Side-chain edits in an antibody Fv against an actinomycete lipocalin-like domain-containing protein

The surface covered by this antibody Fv is a largely nonpolar patch on a lipocalin-like domain-containing protein from Actinomycetes. It consists of a short proline-isoleucine turn, the strands on either side of it, and neighboring loops. All structures and binding effects described here come from computation and would have to be confirmed by experiment.

Target sequence: MTIVGEWDVLIKTPIGSLVVTYAFSPDEDGLRGTATLNGETMSLRDISVDGDTVTWQQSVTKPMRLNLEFDVIVTGDQLNGHSRAGRLPRSKVTGTRRG

Starting design: VH: QVQLVQSGAEVKKPGSSVKVSCKASGYTSTTDTLHWVRQAPGQGLEWIGYIFPVDGDAEYNQKFKDKATITADESTNTAYMELSSLRSEDTAVYYCARIRFFSFYWGQGTLVTVSS VL: DIQMTQSPSTLSASVGDRVTITCSASSSVLFLHWYQQKPGKAPKLLIYTASNLESGVPARFSGSGSGTEFTLTISSLQPDDFATYYCHQSSSAPWTFGQGTKVEVK

Structure prediction before any mutation:
């Protein structure tokens, strides 16, 4: 299944959830991705696809600087997986494709 | 601002159960988590578990997974914690706390007394 | 589970004293918070993420530290500061609190 398109994604942590819009599109070198949170858009790094599994990296600076690693499985119009910031416990990631 | 109002004090016999409520008013967010913490008389604070009110997904401190059940009713902005098989050592003040990352909103506490 | 150990457990002090409370974690934490609690009241957040002063909290309160060692300091103790103080980690479930430090009148 392809991750290309737009996704409404929820990243669950014990102190709150992040509601993020992801957009994945083809480009000359594979896939390009962006994440939009609270109106701010940032680029994804190191997007890799292996069957239904998609991984990428994303940096955030607020509320503190963190490098996030994502590992999700795409099933039709749903994605499910986890994100990890260094040594912190994994956070659940769920998403639904936008039309 | 979020205000949390908990249900009133309870006196229970050993072996019974109790359900404590925590109603939020003001501007809540679907991204909040709602936590339960207890404090036995003269003792420190002990985390029980939490819930995502938006979808009812709950996580528990292993110590309490067979004692506590946390639920939420999004339509009324009310969370609940049910304690089962009460024992005298469950006597404590039970607090709810709504957390929006680094914004912490605490309820006033509910005293549950378990005595014969 | 990450164990949080506060020192001292009880501290006798006078108005005007500099008070220092330490919190030691059994493994590294990113999100360490300090609370003040008075009898019959819910905990009140003072410091979040080690060193950030919560809105409305007097400037005499400060926090420092990282990793496994953290400190809460009251630069000049006031009558309103006699209370019990707790550290709290929210980095890893289960969330854990220090056992508390009671600051009482000398």

Numbering is sequential along each chain. Binder residues are marked VH or VL, and unmarked residues belong to the target. Each round edits the template, meaning the best design so far, and is compared with it.

The first round changes VH Phe101 to Tyr in CDR-H3. The phenylalanine lies along Ile15, Gly16, Ser17 and Leu18, and its backbone hydrogen-bonds to that of Ile15. Predicted binding is greatly reduced. The variant cannot be placed reliably on the target, so its contacts are unknown. The added hydroxyl may find neither room nor a polar partner where the ring lies.

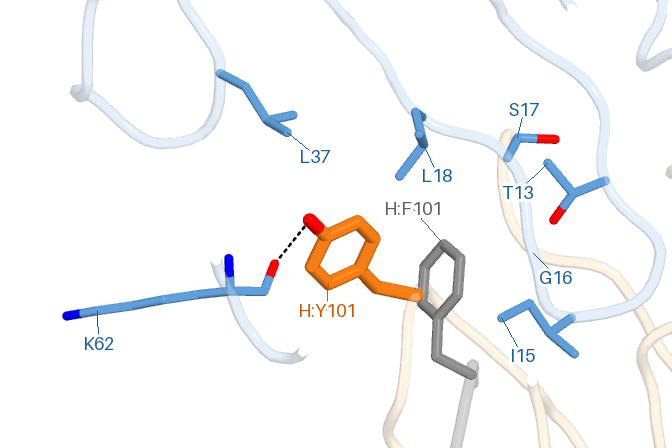
VH Phe101 to Tyr, with the old side chain in gray, the new one in orange, and target residues including Ile15, Gly16, Ser17 and Leu18 in blue. Throughout, dashed lines are the polar contacts of just the one model drawn; the text goes by what most predictions agree on, which may be fewer bonds.

Round 2 combines VH Tyr50 to Arg, VH Ile99 to Tyr and VH Phe101 to Leu. The original residues touch Pro14, Ile15 and the stretch from Ile15 through Leu18, respectively. The combination is predicted to be strongly deleterious. No dependable binding geometry emerges. Placing a charge and altered shapes around a nonpolar turn may spoil the fit, but the individual effects cannot be separated.

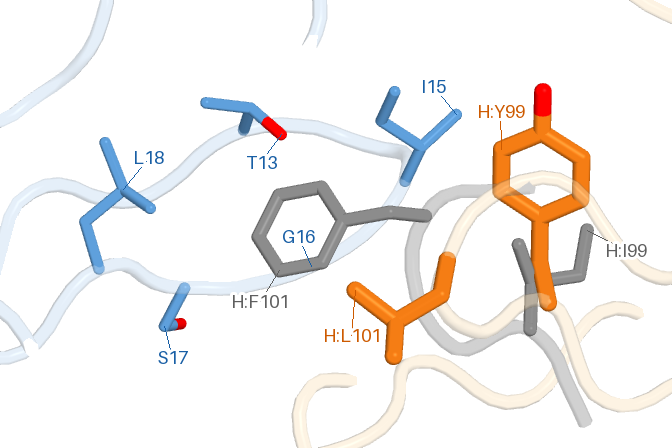
VH Phe101 to Leu and VH Ile99 to Tyr, overlaid on the template's pose beside target Thr13 and Ile15 through Leu18.

In round 3 the edit is VL Trp95 to Ser, at a CDR-L3 position that rests against Pro14 and Ile15. Computed binding goes down. Serine makes no lasting contact and the Fv shifts: VH Thr33 loses its hydrogen bond to Pro14 and moves to Gly16, while VH Thr31 packs against Val19 instead of Ser17. The broad indole probably helps hold the turn in register with VH.

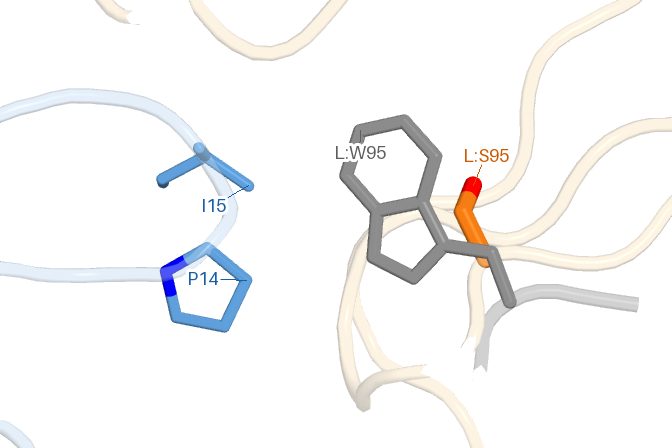
VL Trp95 to Ser, beside target Pro14 and Ile15.

Round 4 changes VL Ser91 to Asp, also in CDR-L3, where the serine only grazes Leu88 and Pro89. The edit is predicted to be beneficial and enters the template. Aspartate settles against Leu88. No salt bridge appears, so the gain may owe more to the side chain's extra reach than to its charge.

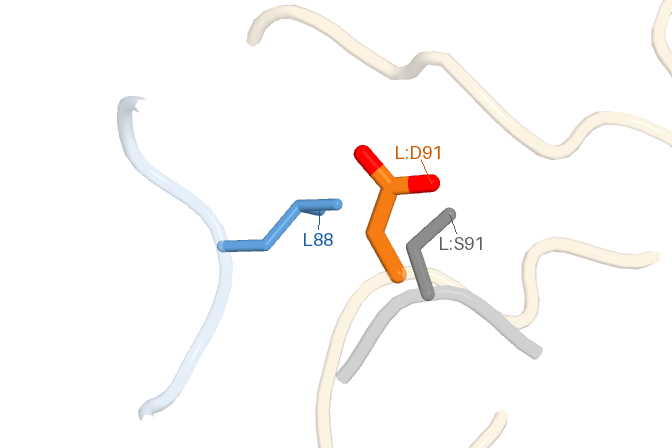
VL Ser91 to Asp, beside target Leu88.

Round 5 brings together VH Thr33 to Tyr, VH Phe101 to Ile and VL Leu30 to Ile. The threonine hydrogen-bonds to the Pro14 backbone, the phenylalanine covers Ile15 through Leu18, and the leucine touches Leu88. Predicted binding is reduced. VH Tyr33 lies against Lys12 and Gly16, VH Ile101 keeps Ile15 but exchanges the following strand for Pro63, and VL Ile30 adds Met64 and Arg87. Hydrogen bonds from VH positions 31, 33 and 35 disappear, which plausibly outweighs the new packing, although no single edit can be blamed.

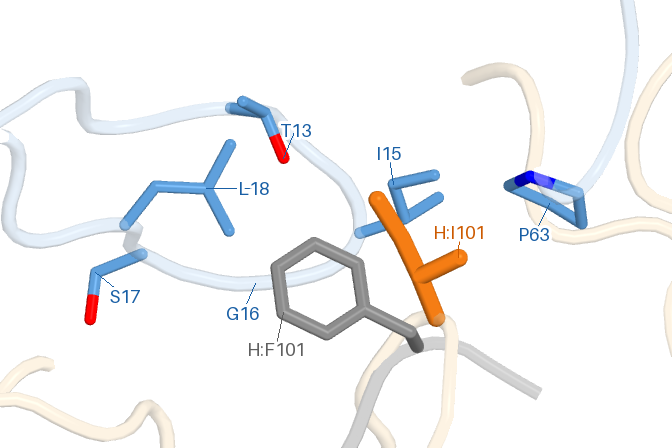
VH Phe101 to Ile, with target Thr13, Ile15 through Leu18, and Pro63.

The edits of round 6 are VH Tyr50 to Asp, VH Asp57 to Asn and VH Ile99 to Pro. In the template, the tyrosine touches Pro14, the aspartate forms salt bridges with Lys12 and Lys92, and the isoleucine meets Ile15. Computed binding goes down sharply. The resulting complex is too uncertain to read, but the loss of nonpolar surface, the removal of a charge partner and a constrained CDR-H3 backbone could each contribute.

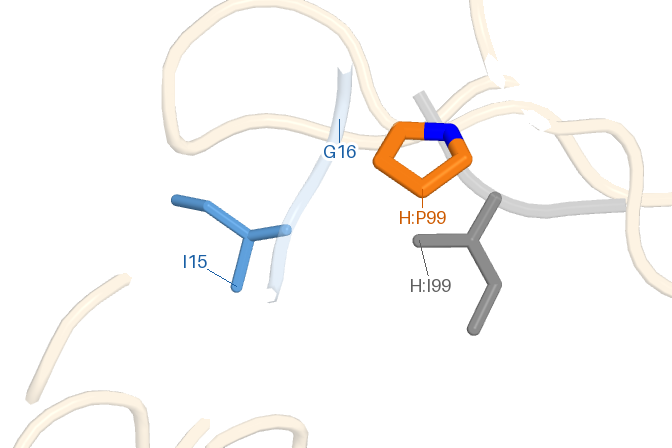
VH Ile99 to Pro, beside target Ile15 and Gly16.

Round 7 changes VH Thr31 to Leu, VH His35 to Asn and VH Ile99 to Tyr. The threonine pairs backbone to backbone with Ser17, the histidine touches Pro14 and hydrogen-bonds to its backbone, and the isoleucine contacts Ile15. Together the edits are predicted to weaken binding greatly. VH Leu31 keeps the backbone pairing and adds Val19, and VH Tyr99 still meets Ile15, but VH Asn35 loses touch with the target. The missing bond to Pro14 is a likely cause, though this round does not isolate it.

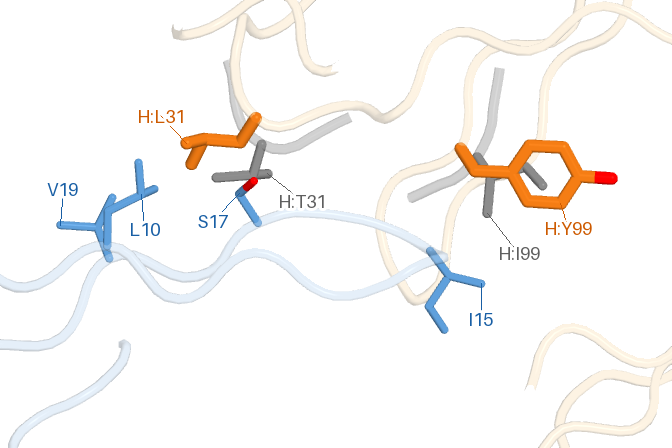
VH Thr31 to Leu and VH Ile99 to Tyr, with target Leu10, Ile15, Ser17 and Val19.

Round 8 makes one CDR-H1 edit, VH Thr33 to Ile. The threonine both touches Pro14 and hydrogen-bonds to its backbone. Predicted binding is much reduced. Isoleucine lies against Ile15 and Gly16 instead, while VH His35 loses its bond to Pro14 and VH Tyr50 its packing there. Both side chains are beta-branched, so threonine's hydroxyl and smaller size are probably what seat the turn.

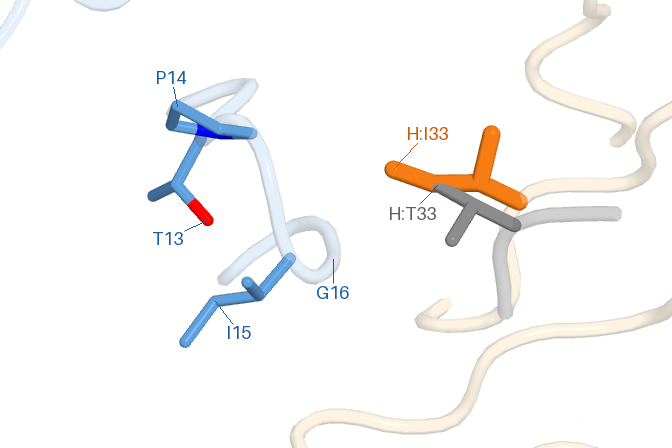
VH Thr33 to Ile, beside target Thr13, Pro14, Ile15 and Gly16.

Round 9 combines VH Tyr50 to Phe, VL Tyr48 to Trp and VL Thr49 to Leu. The VH tyrosine touches Pro14, the VL tyrosine is a framework residue without persistent contact, and the CDR-L2 threonine just brushes Met64. Predicted binding is improved, and all three edits are carried forward. VH Phe50 stays on Pro14, VL Trp48 reaches Pro63, and VL Leu49 covers Pro63 and Met64. Burial of this nonpolar loop is a reasonable explanation, but the credit belongs to the set.

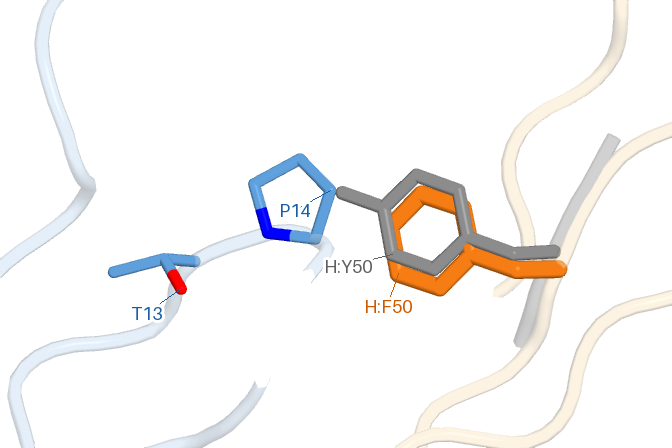
VH Tyr50 to Phe, beside target Thr13 and Pro14.

In round 10 the edit is VH His35 to Met, replacing a ring that contacts Pro14 and hydrogen-bonds to its backbone. It is predicted to be strongly deleterious. Methionine finds no stable contact, although VH Thr33 gains a bond to the Gly16 backbone and VH Val54 meets Leu10. These gains apparently cannot make up for the loss of a hydrogen-bond donor.

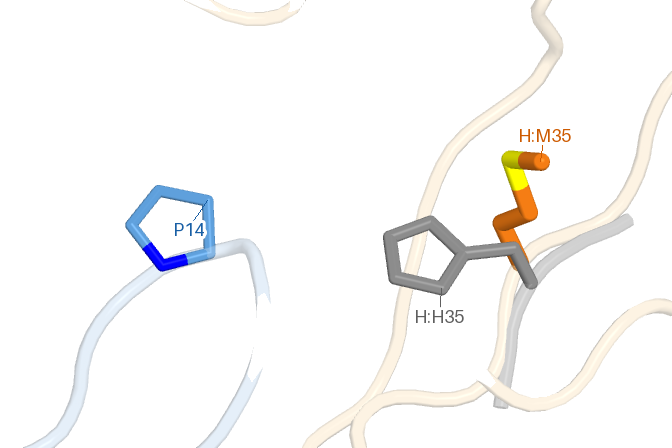
VH His35 to Met, beside target Pro14.

Round 11 changes VL Leu49 to Phe, where the leucine spans Pro63 and Met64. Computed binding goes down. Phenylalanine keeps only Met64, and VH Phe102 loses its contact with Ile15. The larger, flat ring probably fits this loop less well than a branched aliphatic side chain and disturbs the neighboring CDR-H3.

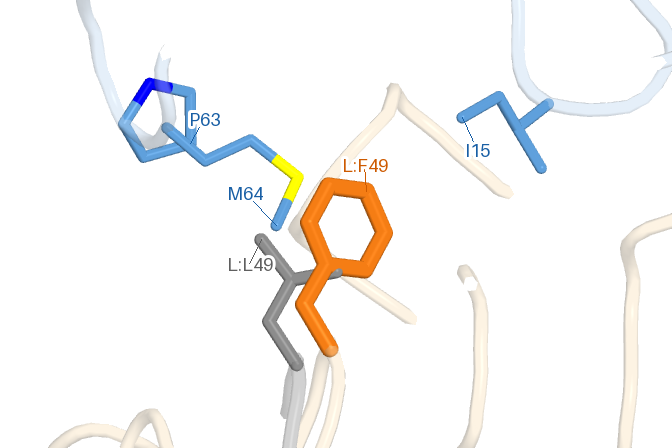
VL Leu49 to Phe, with target Ile15, Pro63 and Met64.

Round 12 changes VH Pro53 to Leu, at a CDR-H2 position with no lasting target contact. The edit is predicted to strengthen binding and joins the template. Leucine does not engage the target either, so direct contacts do not explain the gain. Releasing proline's backbone constraint might let the loop settle more favorably.

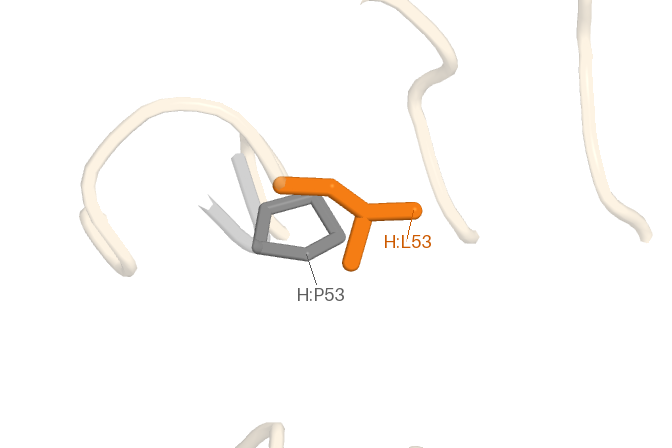
VH Pro53 to Leu, with no target residue near enough to be drawn.

The edit in round 13 is VH His35 to Val. In the current template, the histidine still hydrogen-bonds to the Pro14 backbone. Predicted binding is reduced. Valine stays out of steady contact, and VH Thr33 again picks up a bond to Gly16. A short nonpolar side chain cannot replace the bond to Pro14, which probably accounts for the loss.

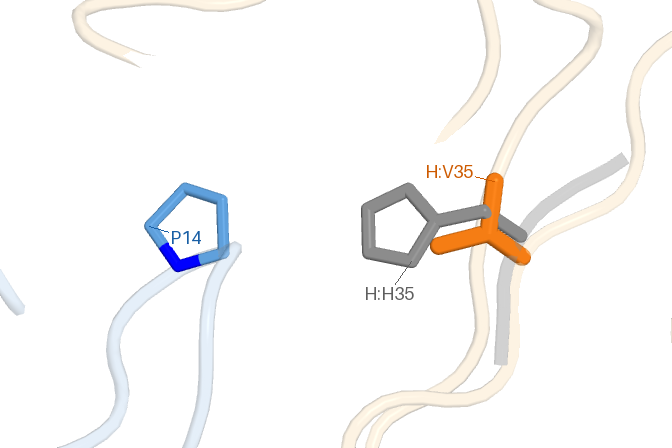
VH His35 to Val, beside target Pro14.

Round 14 changes VL Ser92 to Gln in CDR-L3, where the serine rests against Pro89. The edit is predicted to be roughly neutral, and the template keeps serine. Glutamine touches the same proline and gains no partner, suggesting that its extra length goes unused.

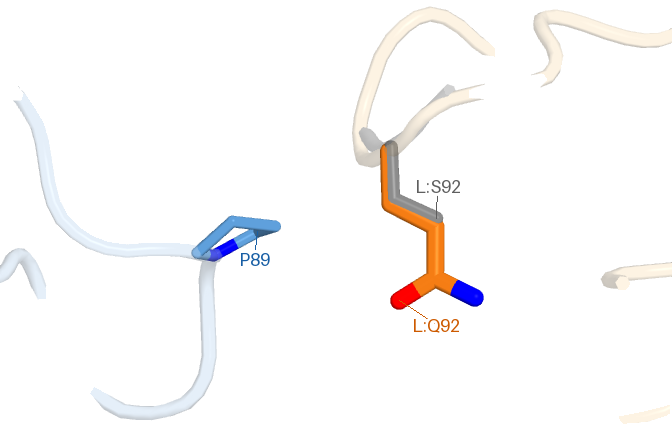
VL Ser92 to Gln, beside target Pro89.

Round 15 changes VH His35 to Phe, exchanging the ring that bonds to the Pro14 backbone for another aromatic ring. This is predicted to weaken binding. Phenylalanine holds no contact with the target, and the bond from VH Thr33 to Gly16 reappears. Histidine's polarity and geometry seem to matter more than aromatic character, although the contacts do not explain why methionine costs more than valine or phenylalanine.

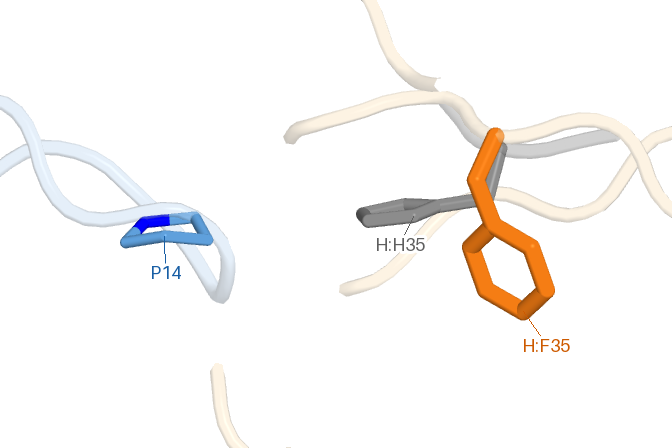
VH His35 to Phe, beside target Pro14.

In round 16, VL Trp48 to Tyr restores the starting residue where tryptophan touches Pro63. Predicted binding is essentially unchanged, and tryptophan stays in the template. Tyrosine gives up the Pro63 contact, which therefore seems to add little, perhaps because VL Leu49 also covers that proline. The gain in round 9 more likely comes from one or both of the other edits.

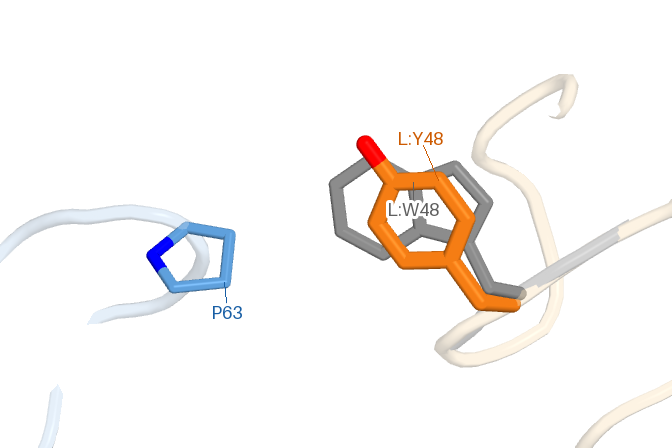
VL Trp48 to Tyr, beside target Pro63.

Round 17 changes VL Ser90 to Leu, at a CDR-L3 position in marginal contact with Ile15. The edit is predicted to be deleterious. Leucine gains no firm contact, while VL Ser92 parts from Pro89 and VL Trp95 from Ile15. The added bulk probably displaces its neighbors in the loop.

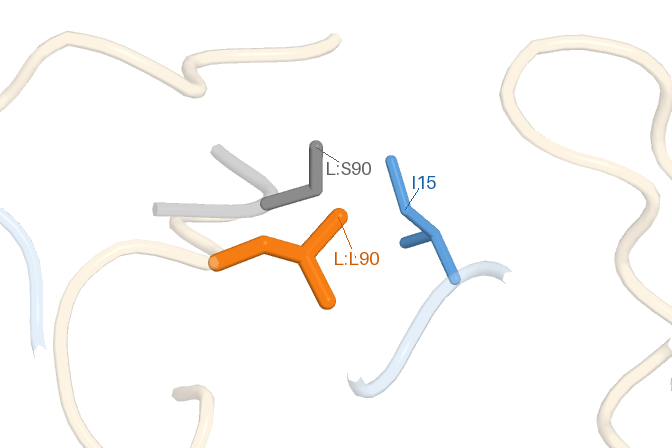
VL Ser90 to Leu, beside target Ile15.

Round 18 changes VH Phe50 to Ala in CDR-H2, where the ring lies against Pro14. Computed binding goes down steeply. Alanine falls short of the target, and both VH Thr33 and VL Trp95 lose their hold on Pro14. Aromatic rings pack well against proline, and either tyrosine or phenylalanine here appears to form a wall on which the surrounding contacts depend.

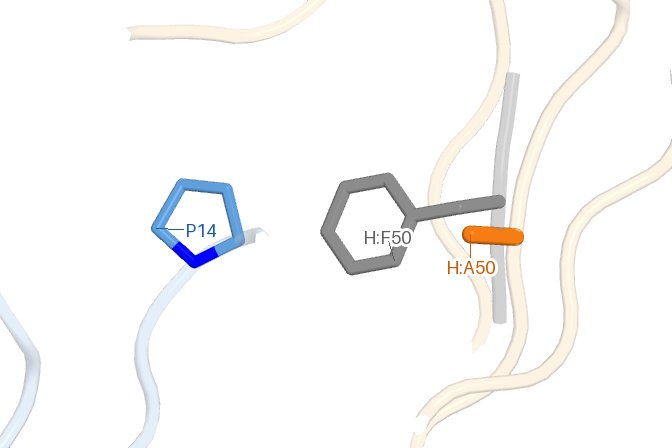
VH Phe50 to Ala, beside target Pro14.

The best design overall is the template reached in round 12. It carries VH Tyr50 to Phe, VH Pro53 to Leu, VL Tyr48 to Trp, VL Thr49 to Leu and VL Ser91 to Asp. Its predicted binding is greatly improved over the start, and its interface is modelled with confidence.

Final design: VH: QVQLVQSGAEVKKPGSSVKVSCKASGYTSTTDTLHWVRQAPGQGLEWIGFIFLVDGDAEYNQKFKDKATITADESTNTAYMELSSLRSEDTAVYYCARIRFFSFYWGQGTLVTVSS VL: DIQMTQSPSTLSASVGDRVTITCSASSSVLFLHWYQQKPGKAPKLLIWLASNLESGVPARFSGSGSGTEFTLTISSLQPDDFATYYCHQSDSAPWTFGQGTKVEVK

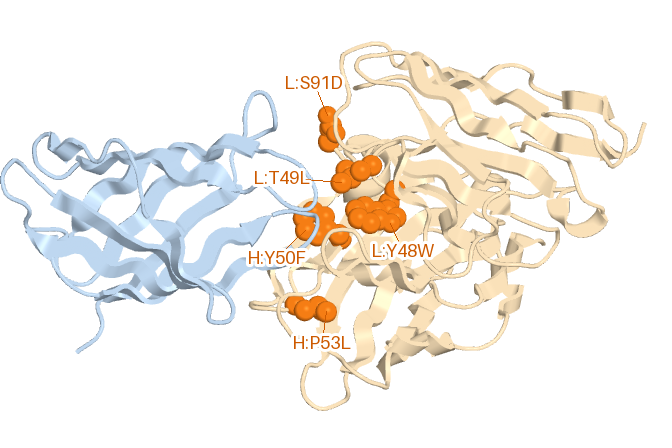
The whole final complex, with the target in pale blue, the binder in pale orange, and side chains that differ from the start as orange spheres.

The predictions favor a binder that encloses the Pro14 and Ile15 turn while hydrogen-bonding to its backbone. That calls for threonine at VH position 33, histidine at VH position 35, and aromatic rings at VH position 50 and VL position 95. VH Ile99, VH Phe101 and VH Phe102 supply nonpolar cover for Ile15. Along the strands, VH Thr31 pairs with the Ser17 backbone, and VH Asp55 and VH Asp57 form salt bridges with Lys12, though none of these three is tested alone.

On the neighboring loops, the favored design has leucine at VL position 49 against Pro63 and Met64, and aspartate at VL position 91 against Leu88. Leucine is also preferred to proline at VH position 53, while VL positions 48 and 92 tolerate the alternatives tried. The predictions argue against replacing the Pro14 hydrogen-bond donors with hydrophobic residues, removing the rings around the turn, adding a hydroxyl to VH Phe101, or enlarging VL Leu49 or VL Ser90.